Interviewer: What is the target, and where does the binder sit?

Designer: It is a resolvase domain protein from Clostridia, possibly one domain of a longer chain. A nanobody is modelled against one of its helices and the nearby loops and strand. Every structure and binding outcome here is a computer prediction, not a measurement.

Interviewer: The target sequence is: MVQQKRAWLYCRIDAPEDKQGSLKGQEKELIDYAEQMGFEIIGISRDIGSGLNFKRNGIAEVSAAAAMGRMDALLITNISRIGRDTGKTIRFITMLYKMGIRIYSPAEGEIAALANEHNPFNKVQG

The starting nanobody, numbered sequentially along its chain, is: EVQLLESGGGEVQPGGSLRLSCAASGFTFSSNAMSWYRQAPGKQREWVSTISKEGITYRAESVKGRFTISRDNAKNTLYLQMSSLRAEDTAVYYCATVIRYRGSYGLYYIEYWGQGTLVTVKP

Predicted starting complex, target first:
């Protein structure tokens, strides 16, 4: 069996009326990206709620799937979809990296969280 | 041979409790995360809860505060303690794991599922 790039998609909006970041819009963008890059989509998790709180159901689902070894990559439209609390977002990204999971964004490329000199949170949150 | 065998399902009244067990064999239980899923008639299979090899637990919002996942590595057994059961919890419950293997072309993963145990919450 040939090793495949297995991807999990994560989408989040702050409120249901957010048309620019709608869940369906994010999902379509990530599905198209996964197809273009040759990822097999294993699962999709979604949240509606504040990026300041990491007790969200979708984040829990991603974390559980990661612990199960279900994914090689997490796909997000941009880093702010994970969270808006810098410390918590770095901890989440670092956890995934230590599990061998890479994080990709169509707009931002691979999110690198591991070197002190290359902190993905030096950028302005979107 | 990897085997997962669920038990403990049955009929229960609303508000009641059940404890499900999943007996595991054929792999190193303590080295693998374990999950519970459920599938109600006519619905897609839905994630319920997961426990990592380190004992960290995750759960779906729909069961938070009512279901508790746990494991006994000495007995190779996964548990789901269910309380405050509701009609919408009626489903076949499955335990599952994903096991990593090393092959000629690198790592690959196989997903294993039990046969399921039926939980029915009476009207």
């Amino acid at each position: 069996m040939v090793q495949q790039k297995r991807a999990w998609l994560y989408c989040r909006i702050d409120a249901p009326e957010d048309k620019q970041g709608s869940l369906k819009g994010q999902e379509k963008e990530l599905i198209d990206y996964a197809e273009q890059m040759g990822f097999e989509i294993i699962g999709i998790s979604r949240d509606i709620g504040s990026g300041l709180n990491f007790k969200r159901n979708g984040i829990a689902e991603v974390s559980a799937a990661a612990a199960m070894g279900r994914m090689d990559a997490l796909l997000i439209t941009n880093i702010s979809r994970i969270g808006r609390d810098t410390g918590k977002t770095i901890r989440f990204i670092t956890m995934l990296y230590k599990m061998g999971i890479r994080i990709y964004s169509p707009a931002e490329g691979e999110i690198a969280a591991l070197a002190n000199e290359h902190n993905p949170f030096n950028k302005v949150q979107g | 041979e990897v085997q997962l065998l669920e038990s403990g399902g049955g009929e229960v009244q609303p508000g009641g409790s059940l404890r499900l067990s999943c007996a595991a064999s054929g792999f190193t239980f303590s080295s693998n995360a374990m999950s519970w899923y459920r599938q109600a008639p006519g619905k897609q299979r839905e994630w319920v809860s997961t426990i990592s090899k380190e004992g960290i637990t995750y759960r779906a919002e729909s069961v938070k505060g009512r279901f508790t996942i746990s494991r006994d590595n000495a007995k190779n057994t996964l548990y789901l303690q269910m309380s405050s059961l509701r009609a919408e919890d009626t489903a076949v419950y499955y335990c599952a794991t994903v096991i990593r293997y090393r092959g000629s072309y690198g790592l690959y993963y196989i997903e294993y599922w039990g046969q399921g145990t039926l939980v029915t919450v009476k009207p």

What holds them together?

Designer: The binder's W47, T50 and Y58 cover a helical patch around target A64, while its A33, S35 and T50 meet target M68. Target R70 takes a hydrogen bond from binder Y37, a salt bridge from E111 and packing from V98. Binder Y109 lies against target R6, and binder E61 makes a backbone hydrogen bond with target N57.

Interviewer: How does A33M+V98N fare?

Designer: It is predicted to be strongly deleterious, with no reliable binding arrangement. Methionine in CDR1 may crowd target M68, and asparagine in CDR3 puts a polar group where valine rests against target R70. Either could be responsible.

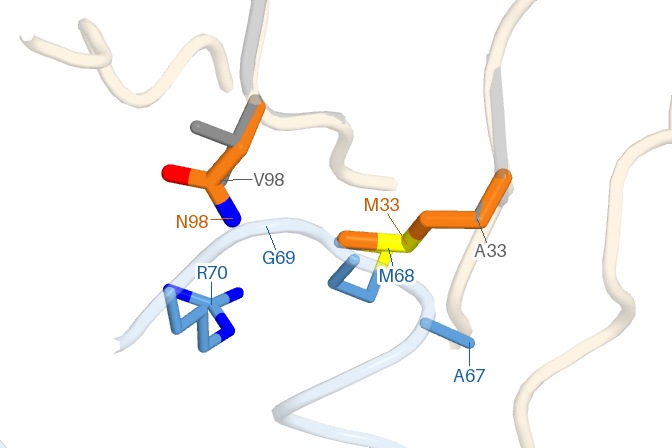
A33M+V98N laid onto the earlier pose, with old side chains gray, new ones orange and target A67, M68, G69 and R70 blue. These views use one predicted model apiece and draw its polar contacts as dashes; the text follows the consensus of the predictions, so the two can differ.

Interviewer: What about Y109R?

Designer: That is predicted to be neutral, so it is not kept. The CDR3 arginine still touches target R6, and adds a salt bridge to target D72 and a hydrogen bond to the backbone of target G69. Repulsion from the positive R6 may cancel those gains.

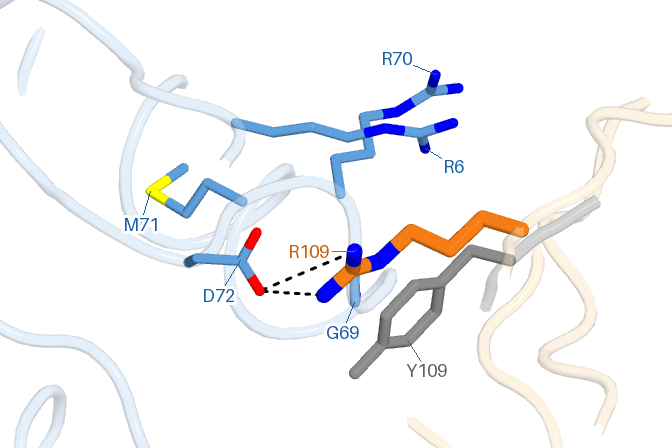
Y109R with target R6, G69, R70, M71 and D72.

Interviewer: And Y58L+Y109D?

Designer: This variant comes out far behind in the prediction and has no dependable placement. It removes one aromatic ring from target S63 and A64 and another from target R6. Aspartate could in principle pair with R6, but that does not rescue the combination.

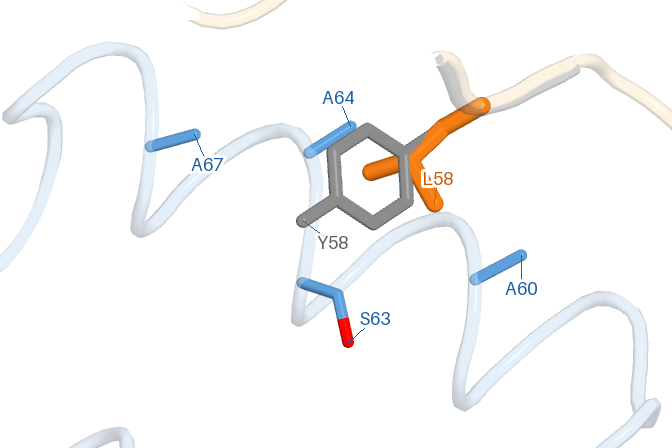
Y58L laid onto the earlier pose, with target A60, S63, A64 and A67.

Interviewer: What happens with S35N+L107I?

Designer: The pair is predicted to be highly deleterious, leaving the complex uncertain. Binder L107, in CDR3, has no stable target contact, whereas S35 touches target M68. Asparagine may fit poorly there, though the two effects are not separated.

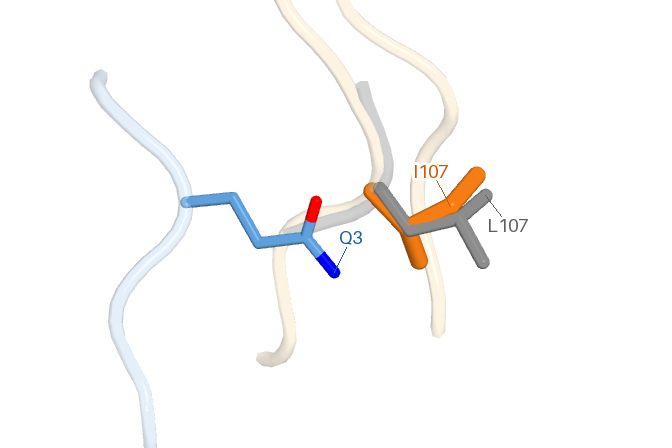
L107I laid onto the earlier pose, with target Q3.

Interviewer: How about Y58F+L107G?

Designer: It falls far behind in the prediction, without a credible docking. Phenylalanine keeps the ring that meets target S63 and A64 but lacks the hydroxyl, and glycine may loosen CDR3. Either change could matter.

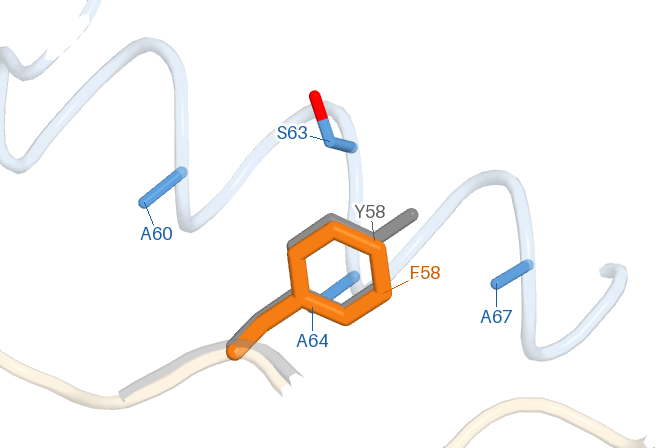
Y58F laid onto the earlier pose, with target A60, S63, A64 and A67.

Interviewer: What does V98E+I110P do?

Designer: It is predicted to be strongly deleterious, and no clear complex emerges. Glutamate might seem to suit target R70, but burying a charge in place of valine can be costly. Binder I110 has no consistent target contact, yet proline there could distort CDR3.

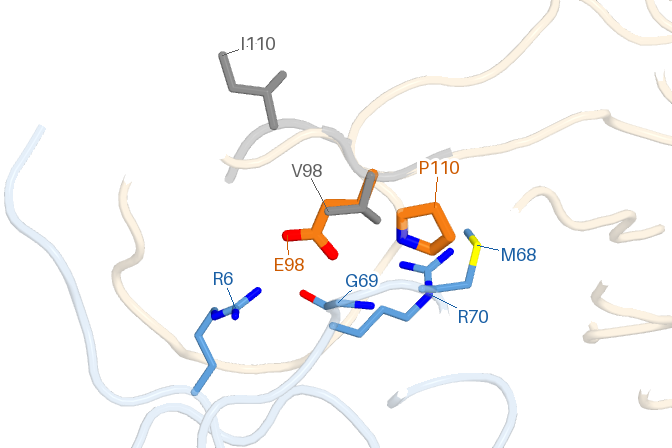
V98E+I110P laid onto the earlier pose, with target R6, M68, G69 and R70.

Interviewer: And R59K+Y108V?

Designer: That comes out far behind in the prediction, with its placement unresolved. Binder R59, in CDR2, only grazes target N57 and A60, and Y108, in CDR3, only brushes target M1. Such light contacts do not explain the loss.

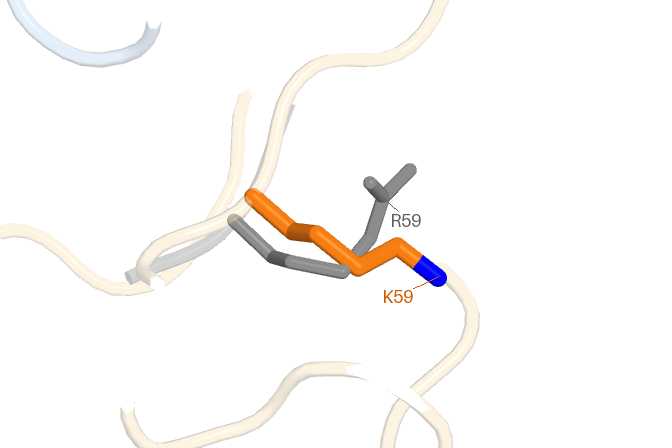
R59K, with no target residue close enough to be drawn.

Interviewer: What about Y58N?

Designer: This single replacement is predicted to be severely deleterious, and the binder has no settled position. A small amide probably cannot cover target S63 and A64 as this CDR2 tyrosine does. The starting sequence remains the best design so far.

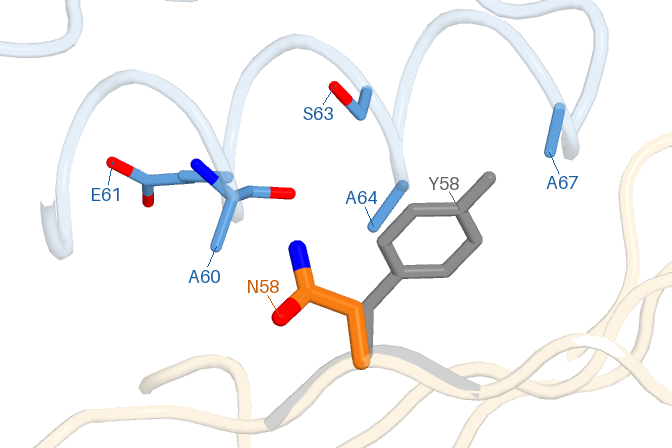
Y58N laid onto the earlier pose, with target A60, E61, S63, A64 and A67.

Interviewer: How does M34Y+L107Y fare?

Designer: It comes out ahead in the prediction and becomes the best design so far. Binder M34, in CDR1, only skims target M68, and neither new tyrosine makes a lasting target contact. Elsewhere, binder T50 loses its packing against target M68, and binder V98 against target R70. The contacts do not explain the gain; one or both tyrosines may help shape the loops.

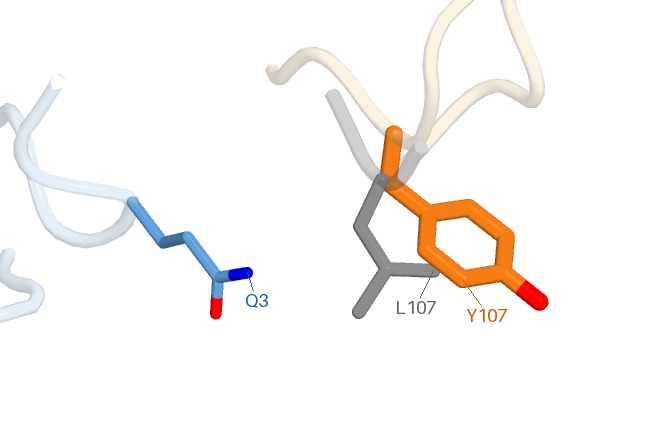
L107Y with target Q3.

Interviewer: On that background, what does T50M+Y109Q do?

Designer: It is predicted to be strongly deleterious, with no trustworthy pose. Binder T50, in CDR2, sits against target A64, where methionine may be too long. Glutamine also removes the ring beside target R6, so the cause stays open.

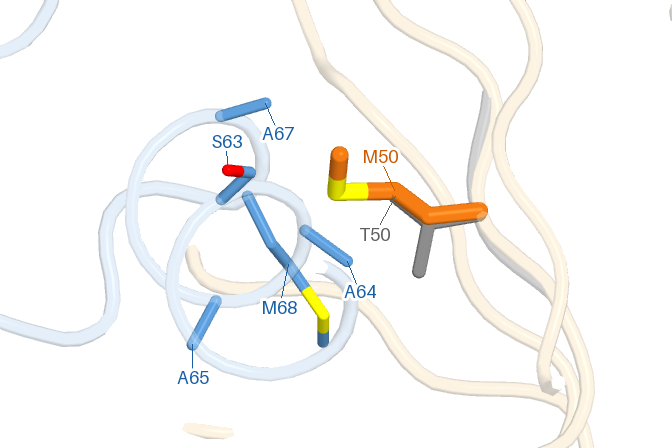
T50M laid onto the earlier pose, with target S63, A64, A65, A67 and M68.

Interviewer: And A33M+S35Y?

Designer: The variant lands far behind in the prediction and cannot be placed reliably. Both small CDR1 residues touch target M68, and enlarging them plausibly fills the space that its side chain occupies.

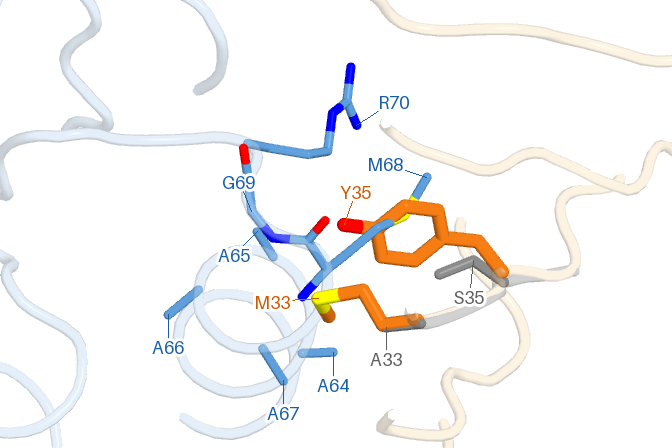
A33M+S35Y laid onto the earlier pose, with target A64 through R70.

Interviewer: What happens with T50V+R59L?

Designer: This is predicted to be highly deleterious, leaving the docking in doubt. Valine keeps threonine's shape beside target A64 but loses its hydroxyl, while leucine removes a charge at the fringe near target A60. Lost polarity at either position could be the cause.

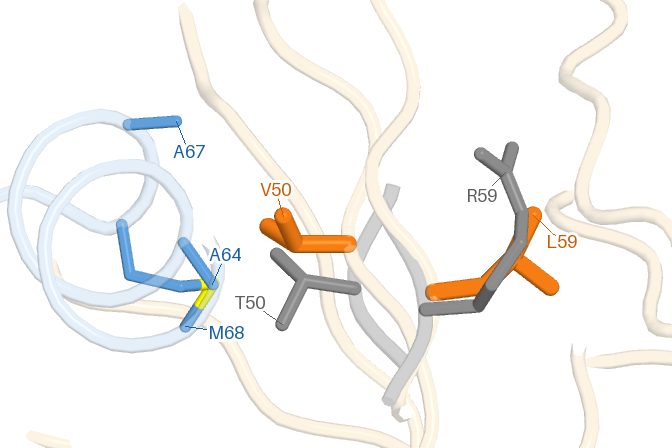
T50V+R59L with target A64, A67 and M68.

Interviewer: What about R59K alone?

Designer: It is predicted to be beneficial, and joins M34Y+L107Y in the best design so far. Lysine keeps the positive charge and, like arginine, only grazes target A60, so that contact offers no explanation. The result casts suspicion on Y108V in the earlier pair, although the background differs.

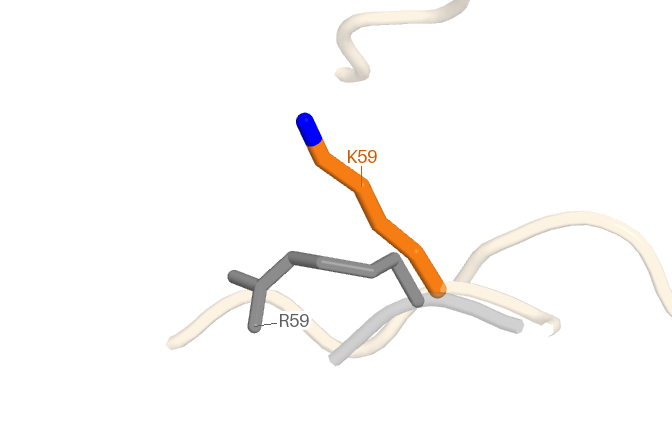
R59K, with no target residue near enough to show.

Interviewer: How does A33V fare?

Designer: It comes out far behind in the prediction, with no convincing complex. Valine adds just two methyl groups where alanine meets target M68, which suggests very little spare room. That fits both variants containing A33M.

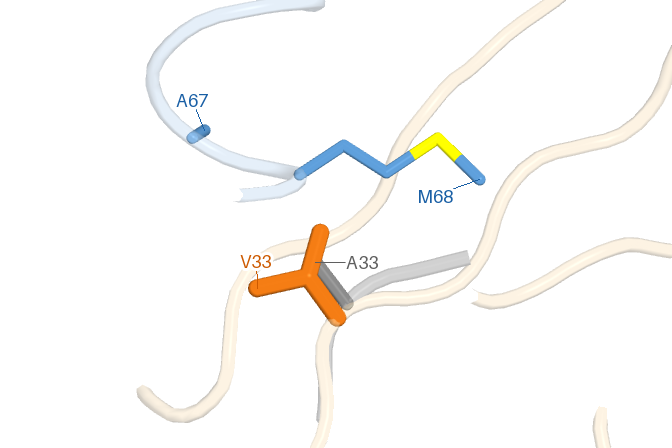
A33V with target A67 and M68.

Interviewer: And V98A+S104T?

Designer: Together they are predicted to be strongly deleterious, and the pose becomes uncertain. Binder V98 now rests against target M68 and G69, so alanine may leave a gap. Binder S104, also in CDR3, only brushes target M1, but its replacement may contribute.

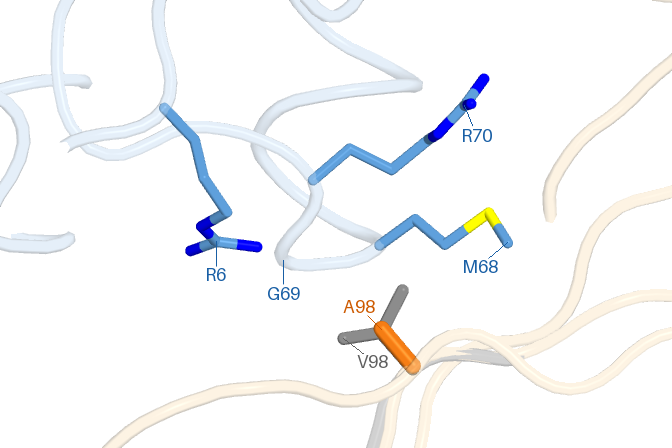
V98A laid onto the earlier pose, with target R6, M68, G69 and R70.

Interviewer: What does Y109N do?

Designer: It is predicted to be neutral and is not carried forward. Tyrosine here touches target R6 and makes a backbone hydrogen bond with target Q3. Asparagine keeps only the R6 contact, suggesting that neither the ring nor that bond is essential.

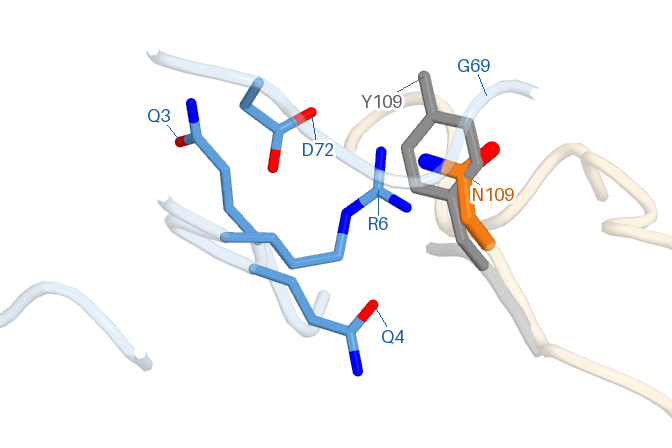
Y109N with target Q3, Q4, R6, G69 and D72.

Interviewer: Which design is best overall?

Designer: The one carrying M34Y+R59K+L107Y. It comes out far ahead of the start in the prediction, with moderate confidence in its modelled interface. Its sequence is: EVQLLESGGGEVQPGGSLRLSCAASGFTFSSNAYSWYRQAPGKQREWVSTISKEGITYKAESVKGRFTISRDNAKNTLYLQMSSLRAEDTAVYYCATVIRYRGSYGYYYIEYWGQGTLVTVKP

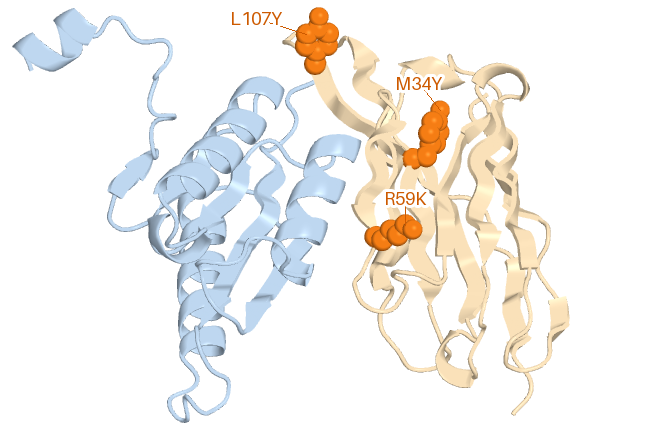
The whole final complex, with the target pale blue, the binder pale orange and the side chains of M34Y+R59K+L107Y as orange spheres.

Interviewer: So what does this target want from a binder?

Designer: The predictions favor aromatic cover for its alanine-rich helix, with binder W47 over target A60, E61 and A64, and binder Y58 over target S63, A64 and A67. They favor small residues at binder 33 and 35 around target M68, with valine at 98 beside them, and threonine at 50 against target A64. The clearest evidence is for A33 and Y58, each replaced on its own.

Binder Y37 and E111 supply polar partners for target R70, and binder E61 for target N57, though these, like W47, are never varied. At the edge, binder Y105 and Y108 meet target M1 and Q3, and position 109 tolerates arginine or asparagine beside target R6.

The predictions also favor lysine at binder 59 and the tyrosines at 34 and 107 taken together, despite little direct contact. They argue against adding bulk near target M68 or giving up the ring at binder 58, and, less directly, against changing V98 or T50.